The starting design was an antibody Fv, with heavy and light variable domains, set against the peptide methionine sulfoxide reductase MsrA. All structures and effects on binding described here were predicted by computation, and none was measured in an experiment.

Target sequence: MFKRWFAIATLTLFFALYTWMPAVYAQDQAKAIFAGGCFWCMEKPFDELPGVISTTSGYTGGTKDNPTYEEVSSGNTGHAESVEVVYDPEQVSYDQLLDVYWHNVDPVDGGGQFCDRGSQYRPSIFYTSDDQKALAEQSKQTLEKSGQLPKPIQTTIVSASEFYPAEDYHQNYYETNSTWYHFYRFTCGRDQRLAKLWKQDNA

Starting design: VH: EVHLLESGGNLVQPGGSLRLSCAASGFTFSAYVMSWVRQAPGKGLEWVSGVLRSNSGTDYADAVKGRFTITRDNSKNTLYLQMNSLRAEDTAIYYCAKLSRFPGYPPLASWGQGTLVTVSS VL: DIQMTQSPSSLSASVGDRVTITCQASQDISNKLAWYQQKPGKAPELRIYDASKLHTGVPSRFSGSGSGTDFTFTISSLQPEDIATYYCQQDYTFRMTFGPGTKVDIK

Here is the predicted structure of the unmutated complex.
């Protein structure tokens, strides 16, 4: 009888601690979706931000289900190259994600981004909630009123639709194909244009 | 089906110039990185030049740098190679080749049949 | 530029034999290596990419392995239609480079 009581109590305590520990370490996760041209270039600044759990390059904003890279590249699917950012809202806010976004795109270029031309490279914020919509629109308004930009903002703010992950070889491209990534990024002129847009910016 | 058709190969004198063309069909040309690869008679393959989806991103093999210029016209689905200051060692079959997927997902999955350039006095 | 070497420069084998070709890069290229088959008078055709992945429609007797600097291409059972020159090619950098080729003949 005494040995059975110790065995039951030990198992019960261990089980209770086990079940309690996972619940204590459970995190809220939120999702944000941004389009800013080449999704390789958009992954990196979000991956470097503390509180971001993961990024996924993909397609959204169009009508074709399960599109391939080539289909999106035709410009006929309505999809934009986009990044889905999964983040811990206790560590990073949506406003902080918006600040990273705005400083990593050309907000006044609606026909593409940098060297990449076409609607699949358009700048867009895809909101997943009314709160995200309000914050995105307020951030756009604040930036417009600041007078920092030479032209009206062309970035659209639209409701999120189905997000289709891109092919595996696109994910984390800046790590897995770093020499091709750096060649592309340098010759595309993204960093040169961003420096010009945000020169002496004290956001 | 992917089709790549090179043209413009000819016999030219040393120091001469030639422009090669590659007509592309059967795929979204503007989505893909393109390359020129050459093969001298009885020799191996040599990468000559490549261009990203726009003319902003180009590079060249050292042997042709400063003499050859790669360009693309996405509105005409055509790749070009302008060859200046030609030398005997430029004698080769010149292939137009398409990367398998953009961007820089090698390999060169589709090749034309080539066009012959002969540089001889 | 990344220099590529291949061994052997040529070989002869019987139908049904296992054929092995090696390729070496002058620096670490991860798995960014492709293998091409070229028959006389024809353009090259892709067989293997990312060191070990078969291109669409390539018979399963073709295989590749390796990473870093040392790579191997294998035909498990040589067929008459496999008579060709085989090239390795690095695509680790935008400035791609080819190996010198390996000529494969039937004995």
């Amino acid at each position: 009888m005494f040995k059975r009581w110790f065995a039951i109590a030990t198992l019960t305590l261990f089980f209770a601690l086990y079940t309690w520990m996972p619940a204590v370490y459970a995190q809220d996760q939120a999702k944000a979706i941004f389009a800013g041209g080449c999704f390789w270039c958009m992954e990196k600044p979000f991956d470097e931000l503390p509180g971001v759990i993961s990024t996924t390059s993909g397609y959204t904003g169009g009508t074709k289900d399960n599109p391939t890279y080539e289909e999106v590249s035709s410009g006929n699917t309505g999809h934009a190259e986009s990044v889905e950012v999964v983040y811990d809202p206790e560590q990073v806010s949506y406003d902080q994600l918006l600040d990273v976004y705005w400083h990593n795109v050309d907000p006044v270029d609606g026909g593409g981004q940098f060297c990449d031309r076409g609607s699949q490279y358009r700048p867009s914020i895809f909101y997943t909630s009314d709160d995200q919509k309000a914050l995105a629109e307020q951030s756009k308004q604040t930036l417009e009123k600041s007078g920092q930009l030479p032209k009206p903002i062309q970035t659209t703010i639209v409701s999120a639709s189905e997000f289709y992950p891109a092919e595996d070889y696109h994910q984390n491209y800046y790590e897995t194909n770093s020499t091709w990534y750096h060649f592309y990024r340098f010759t595309c002129g993204r960093d040169q244009r961003l420096a010009k847009l945000w020169k002496q910016d004290n956001a | 089906e992917v089709h790549l058709l090179e043209s413009g190969g000819n016999l030219v004198q040393p120091g001469g110039s030639l422009r090669l063309s590659c007509a592309a069909s059967g795929f979204t040309f503007s989505a893909y990185v393109m390359s020129w690869v050459r093969q001298a008679p009885g020799k191996g393959l040599e990468w000559v030049s490549g261009v990203l989806r726009s003319n902003s991103g180009t590079d060249y093999a050292d042997a042709v740098k400063g003499r050859f210029t790669i360009t693309r016209d996405n509105s005409k689905n055509t790749l070009y190679l302008q060859m200046n200051s030609l030398r005997a060692e430029d004698t080769a079959i010149y292939y137009c080749a398409k990367l398998s997927r953009f961007p820089g997902y090698p390999p060169l999955a589709s090749w034309g049949q080539g066009t012959l350039v002969t540089v001889s006095s | 530029d990344i220099q590529m070497t291949q061994s052997p420069s040529s070989l002869s084998a019987s139908v049904g034999d296992r054929v092995t070709i090696t390729c070496q890069a002058s620096q670490d290229i991860s798995n960014k290596l492709a293998w091409y088959q070229q028959k006389p008078g024809k353009a090259p055709e892709l067989r293997i990419y990312d060191a070990s992945k078969l291109h669409t429609g390539v018979p399963s007797r073709f295989s590749g392995s390796g990473s870093g600097t040392d790579f191997t291409f294998t035909i498990s059972s040589l067929q008459p239609e496999d008579i060709a020159t085989y090239y390795c090619q690095q695509d680790y950098t935008f400035r791609m480079t080819f190996g010198p080729g390996t000529k494969v003949d039937i004995k």

Residues are numbered sequentially along each chain, not by an antibody scheme. Binder residues are marked heavy or light, and all others belong to MsrA.

The Fv sat on a largely helical surface rich in aromatic side chains. Heavy L52, heavy D59, heavy L99, light F94 and light M96 gathered around W180, F183 and Y184, while CDR-H3 lay against W40, Y69, Y169 and Y173. Heavy R53 formed a salt bridge with D116, and CDR-H1 hydrogen-bonded to E70. The light chain added hydrogen bonds to N177, T179 and W180.

## Design 1

Heavy R53D was predicted to destabilize the complex. The arginine in CDR-H2 had paired with D116, hydrogen-bonded to Y69 and Y121, and rested against Y121. Aspartate gave up all of this and put a negative charge near D116, probably turning attraction into repulsion. A new hydrogen bond from heavy S30 to the backbone of S73 did not compensate, and the starting design remained the incumbent, the best so far.

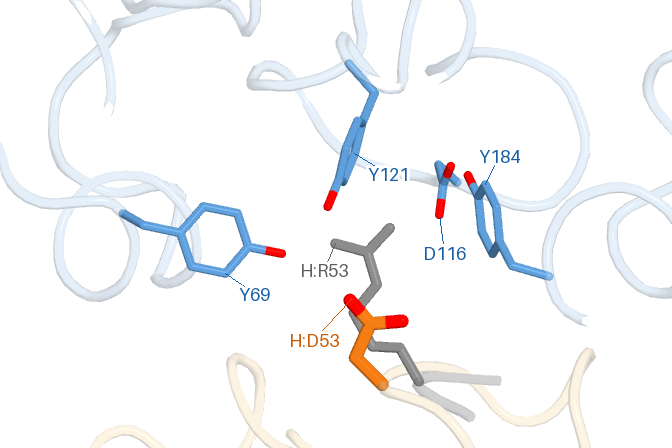
Heavy R53D near Y69, D116, Y121 and Y184, with the old side chain in gray, the new one in orange and target residues in blue. The close-ups each come from a single predicted structure, whose polar contacts are dashed; only those that persist from model to model count as bonds in the text.

## Design 2

Heavy G57K/D59F/P103E was expected to hurt binding badly and was dropped. In CDR-H2, heavy G57 had grazed F183 and T187, and heavy D59 had lain against F183. In CDR-H3, heavy P103 had packed against W40, with a backbone hydrogen bond to Y173. The variant could not be placed reliably on the target. Added bulk and charge may have suited these aromatic surroundings poorly, but no single replacement could be blamed.

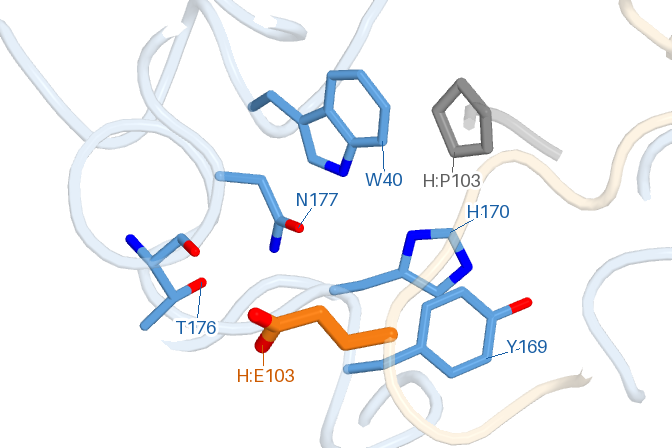
Heavy P103E, laid onto the earlier pose, with W40, Y169, H170 and N177.

## Design 3

For heavy L99E/G104S, both in CDR-H3, the prediction was a much less stable complex, so the incumbent stayed. Glutamate met W180 as leucine had, and heavy R101 also reached that ring. Heavy G104 had brushed Y173 and W180, whereas serine only skimmed Y169. These modest shifts did not explain so large a loss.

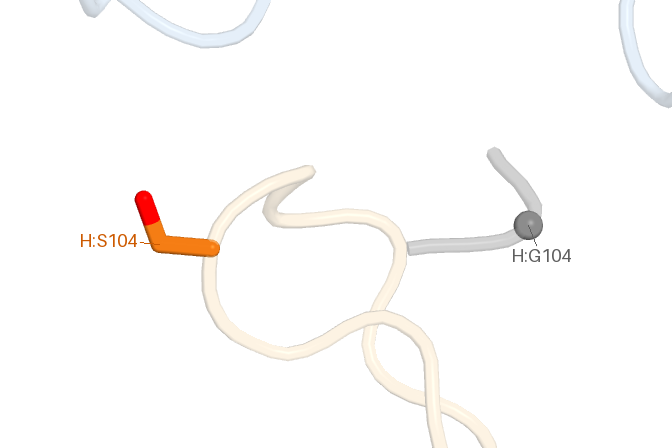
Heavy G104S, with the old binder laid onto the new pose and no target residue close enough to draw.

## Design 4

Heavy R53V was expected to hurt and was not kept. Valine made only glancing contact with D116, and the salt bridge and the contacts with Y69 and Y121 were gone. Since a neutral side chain also fared worse, repulsion was probably not the whole story in design 1. The site appeared to need arginine's reach, charge and hydrogen-bond donors.

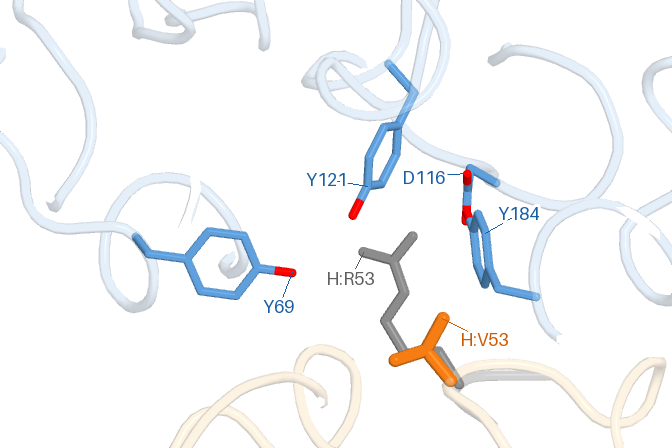
Heavy R53V with Y69, D116, Y121 and Y184.

## Design 5

Light K32R/T93E left predicted stability essentially unchanged, and the incumbent stood. In CDR-L1, arginine hydrogen-bonded to N177 just as lysine had. In CDR-L3, glutamate stayed at the fringe of T179 and W180, like the threonine before it. Heavy F102 picked up a contact with H170, with no net benefit.

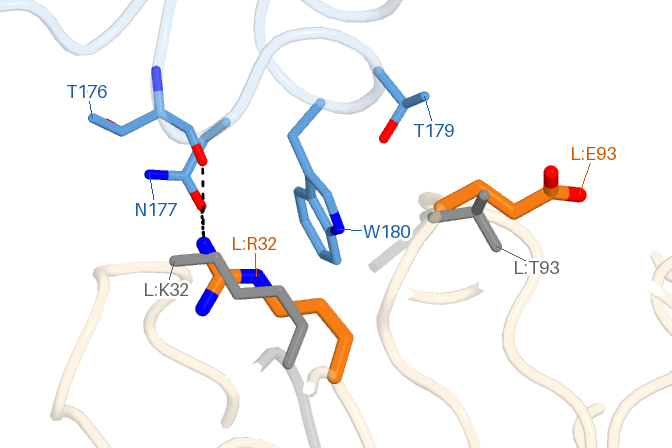
Light K32R/T93E with T176, N177, T179 and W180.

## Design 6

Heavy Y32I was expected neither to help nor to hurt and was set aside. The CDR-H1 tyrosine had packed against E70 and hydrogen-bonded to it, while isoleucine found no lasting partner. Meanwhile, heavy F102 met Y169 and the backbone of heavy G104 bonded to Y173. Either these gains offset the loss or the tyrosine had contributed little.

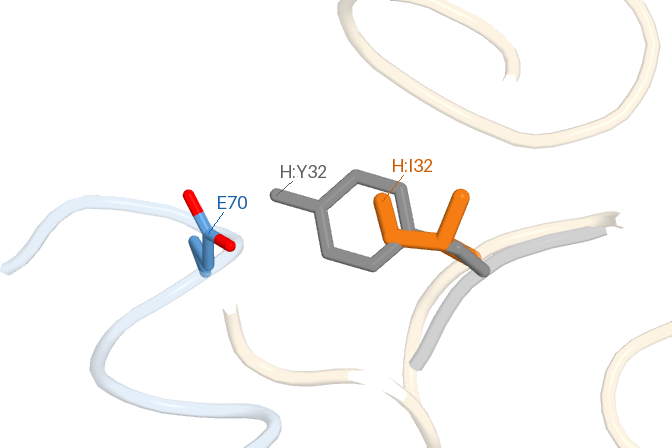
Heavy Y32I beside E70.

## Design 7

Heavy A31K/F102L with light F94K was predicted to destabilize the complex severely and was discarded. Heavy A31 had sat at the edge of Y69 and S73, heavy F102 against Y69, and light F94 against W180 and F183. No dependable pose emerged. Trading an aromatic ring for a charge beside W180 and F183 was a plausible cause, though it was not tested alone.

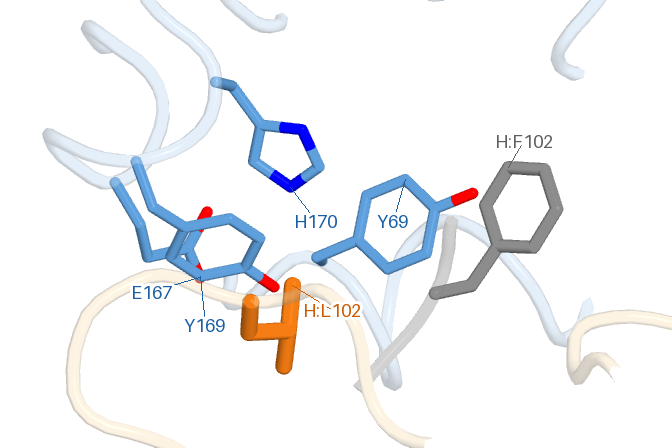
Heavy F102L, laid onto the earlier pose, with Y69, E167, Y169 and H170.

## Design 8

Heavy S56D/G57V/Y105F was expected to hurt, leaving the incumbent in place. Where serine and glycine had made only faint contact, aspartate now packed against C115, and valine against F183, Y184, T187 and C188. Phenylalanine kept the tyrosine's contact with Y169, and heavy S30, heavy A31 and heavy S54 also gained partners.

However, heavy L99 left W180, and the hydrogen bonds from light K32 to N177 and from light Y92 to T179 disappeared. Filling the space under CDR-H2 may have tilted the Fv away from more valuable contacts.

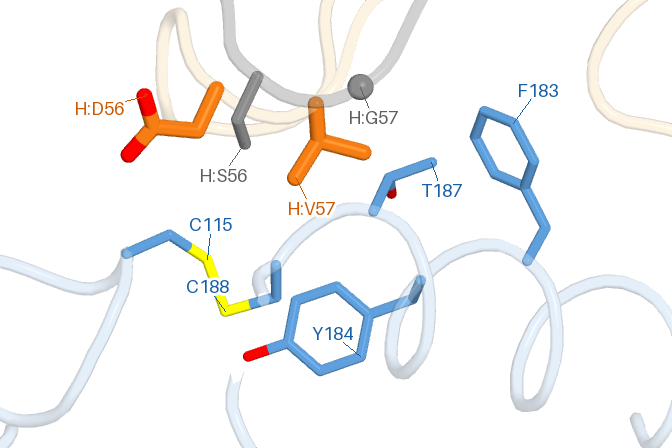
Heavy S56D/G57V with C115, F183, Y184, T187 and C188.

## Design 9

A large predicted destabilization followed light M96R, which was rejected. The CDR-L3 methionine had packed against W180, and with arginine the Fv had no well-defined position on the target. This residue lies near where the two variable domains meet, so a flexible, nonpolar side chain probably fitted where a bulky, charged one could not.

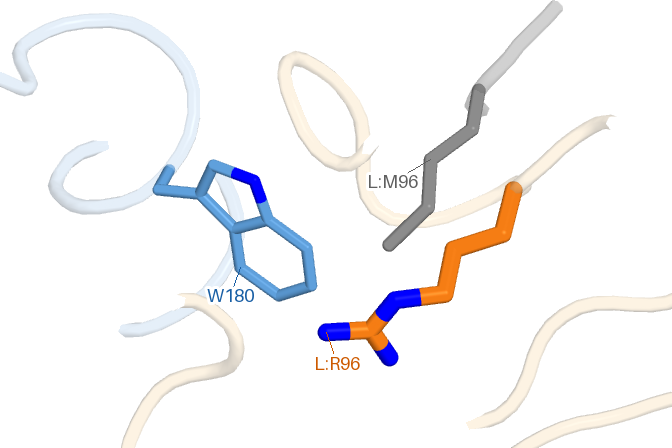
Light M96R beside W180.

## Design 10

Heavy F102G/Y105P with light K32R was predicted to stabilize the complex, and this design became the incumbent. Glycine gave up the contact with Y69, but heavy P103 took it over and also met H170. Proline at heavy 105 packed against Y173, N177 and W180, where tyrosine had lain against Y169. The backbone of heavy R101 gained a hydrogen bond to Y169, while light R32 had no persistent contact, losing the bond to N177.

Shedding two large rings may have let CDR-H3 settle among the target's own aromatics, although the three replacements were not separated.

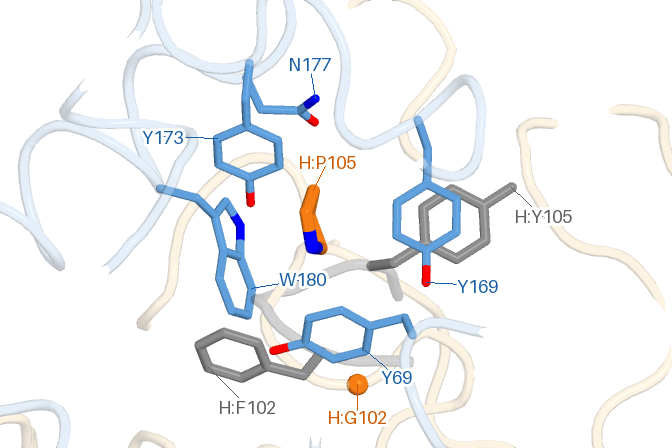
Heavy F102G/Y105P with Y69, Y169, Y173, N177 and W180.

## Design 11

Heavy R101L/P103G was expected to help, and both replacements were carried into a new incumbent. Arginine's packing and backbone hydrogen bond with Y169 gave way to leucine packing against W40. Proline had covered W40, Y69 and H170, whereas glycine only brushed Y169 and N177. The contacts alone did not account for the gain. A nonpolar side chain followed by a run of flexible glycines may have fitted the aromatic surface better.

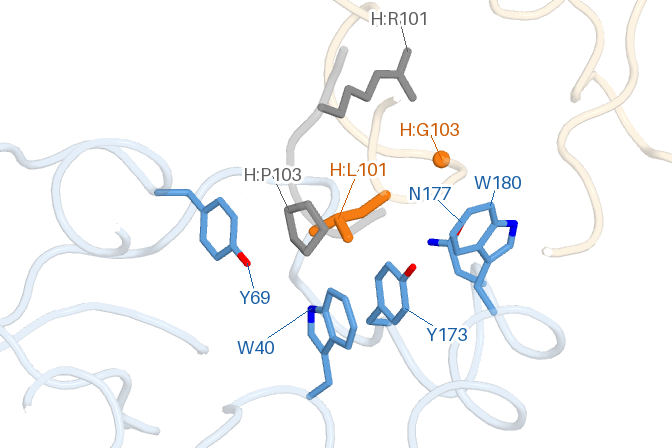
Heavy R101L/P103G, with the old binder laid onto the new pose, near W40, Y69, Y173, N177 and W180.

## Design 12

With heavy R53N/G103T and light F94K, the complex was predicted to be far less stable, and none of the three was kept. They removed the arginine that held D116 and Y69, put a branched side chain on a glycine close to Y169 and N177, and took away the ring lying against W180 and F183. The resulting pose was too uncertain to read, and any of them could have contributed.

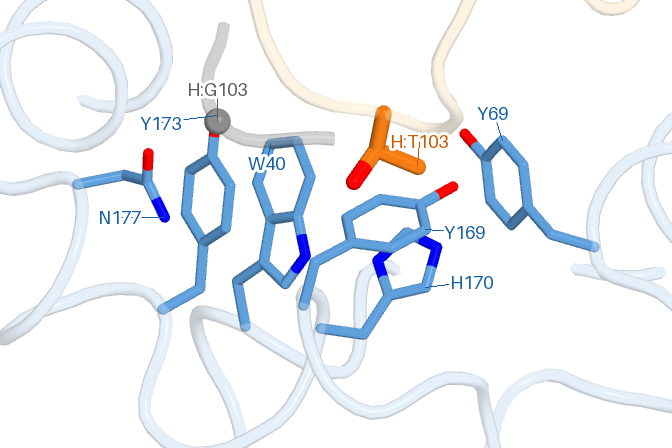
Heavy G103T, laid onto the earlier pose, with W40, Y69, Y169, H170, Y173 and N177.

## Design 13

Heavy V33K/S54G with light Y92L was expected to hurt greatly, so the incumbent held. Heavy V33 had packed against W180, and heavy S54 had just reached C115. Light Y92 had lain against T179 and bonded to it through the backbone. No trustworthy pose was found. As in designs 7, 9 and 12, a positive charge had replaced a nonpolar neighbour of W180, a suggestive pattern that only design 9 tested in isolation.

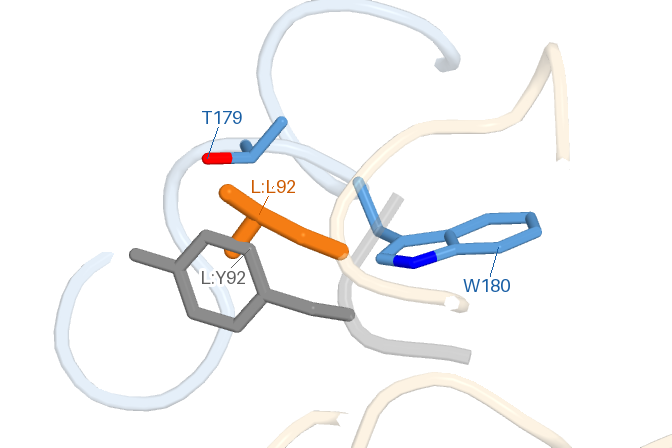
Light Y92L with T179 and W180.

## Design 14

The prediction for heavy L99D was a more stable complex, making it the incumbent. By this stage the leucine had no regular contact with the target, and aspartate had none either. Its neighbours changed instead: heavy S100 packed against W180, and heavy L101 met E70 and formed a backbone hydrogen bond to Y169.

The benefit therefore seemed indirect, perhaps through the shape of CDR-H3. It did not show a general preference for acid here, since glutamate had been part of the much poorer design 3, in a different loop where this position still touched W180.

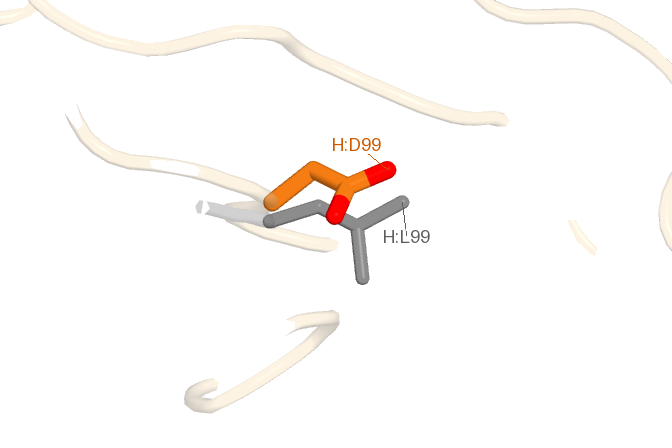
Heavy L99D, with no target residue close enough to draw.

## Design 15

Heavy G57H/D59M/G103N was predicted to destabilize the complex sharply and went no further. Heavy G57 had been close to F183 and T187, heavy D59 had rested on F183, and the backbone of heavy G103 now bonded to Y173. The variant could not be positioned with any certainty. All three side chains had grown, so crowding was a reasonable suspect.

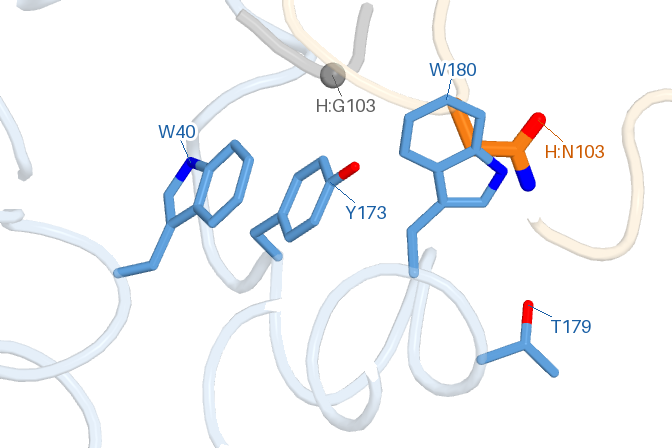
Heavy G103N, laid onto the earlier pose, with W40, Y173, T179 and W180.

## Design 16

Heavy G103Y with light T93E was expected to hurt substantially and was not adopted. Tyrosine packed against W40 and Y69, but the glycine's backbone bond to Y173 was lost. Heavy L101 came away from Y69 and E70, and heavy S100 from W180, while heavy T28 gained S73.

Light E93 stayed peripheral to T179 and W180, as in the neutral design 5. That made the tyrosine the likelier cause, perhaps because it displaced the rest of the loop.

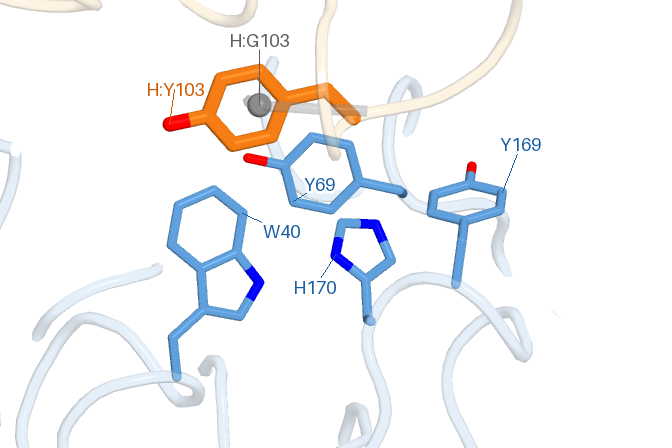
Heavy G103Y, with the old binder laid onto the new pose, near W40, Y69, Y169 and H170.

## Design 17

On its own, heavy D59F was predicted to destabilize the complex strongly, and the incumbent was retained. Phenylalanine kept aspartate's contact with F183 and added W180, while heavy L101 packed against Y169 and the backbone of heavy G102 bonded to Y173. Yet heavy V33 and heavy S100 both lost W180, and heavy L101 lost E70. The ring seemed to have displaced existing partners of W180, and it may also have contributed to the loss in design 2.

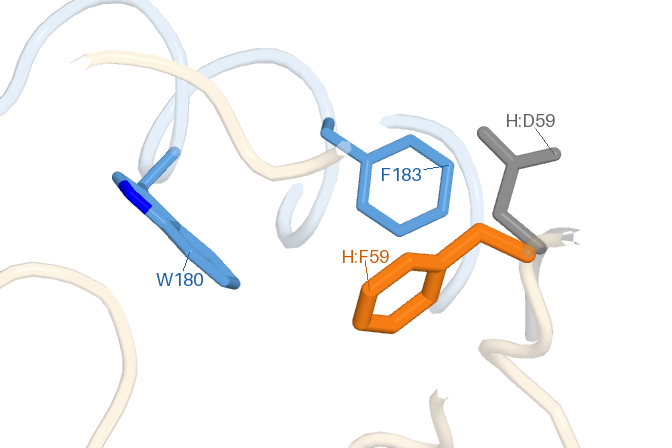
Heavy D59F with W180 and F183.

## The final design

Design 14 was the best overall, with a confidently modelled interface and far better predicted binding than the start. It carried heavy L99D/R101L/F102G/P103G/Y105P and light K32R, accumulated over designs 10, 11 and 14.

Final design: VH: EVHLLESGGNLVQPGGSLRLSCAASGFTFSAYVMSWVRQAPGKGLEWVSGVLRSNSGTDYADAVKGRFTITRDNSKNTLYLQMNSLRAEDTAIYYCAKDSLGGGPPPLASWGQGTLVTVSS VL: DIQMTQSPSSLSASVGDRVTITCQASQDISNRLAWYQQKPGKAPELRIYDASKLHTGVPSRFSGSGSGTDFTFTISSLQPEDIATYYCQQDYTFRMTFGPGTKVDIK

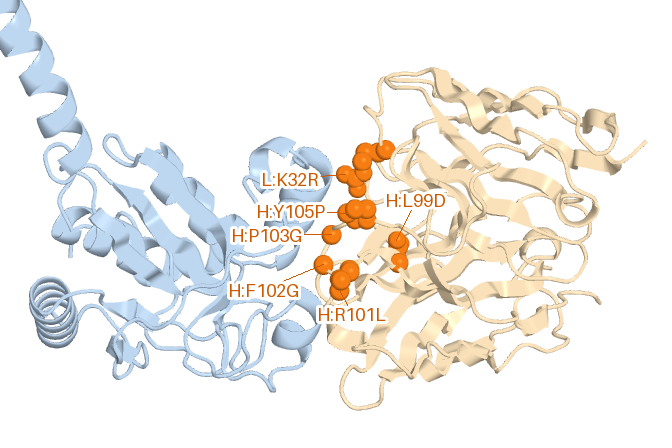
The whole final complex, with the target in pale blue, the binder in pale orange and side chains that differ from the start as orange spheres.

## What the predictions favor for MsrA

The predictions favored a close, mostly nonpolar fit around W180, F183 and Y184. In the final design this came from heavy V33, heavy L52 and light F94, together with the small polar heavy D59 and heavy S100. Backbone hydrogen bonds from light D91 and light Y92 held W180 and T179. Methionine was much preferred to arginine at light 96.

D116 and Y69 were best served by arginine at heavy 53, which outperformed both aspartate and valine. The bond from heavy Y32 to E70 appeared dispensable, and lysine and arginine both seemed acceptable at light 32.

Along Y69, Y169 and Y173, the predictions favored a slim CDR-H3, with leucine at heavy 101, glycines at heavy 102 and 103, and proline at heavy 105. This loop bonded to Y169 and Y173 through its backbone, and aspartate at heavy 99 helped without a direct contact.

The changes to avoid were positive charge in place of the nonpolar residues around W180, and larger side chains at heavy 57, 59 or 103, although those at heavy 57 and 103 were only tried in combination. On this already aromatic surface, new contacts that displaced existing ones repeatedly came with weaker predicted binding when they were made by adding bulk.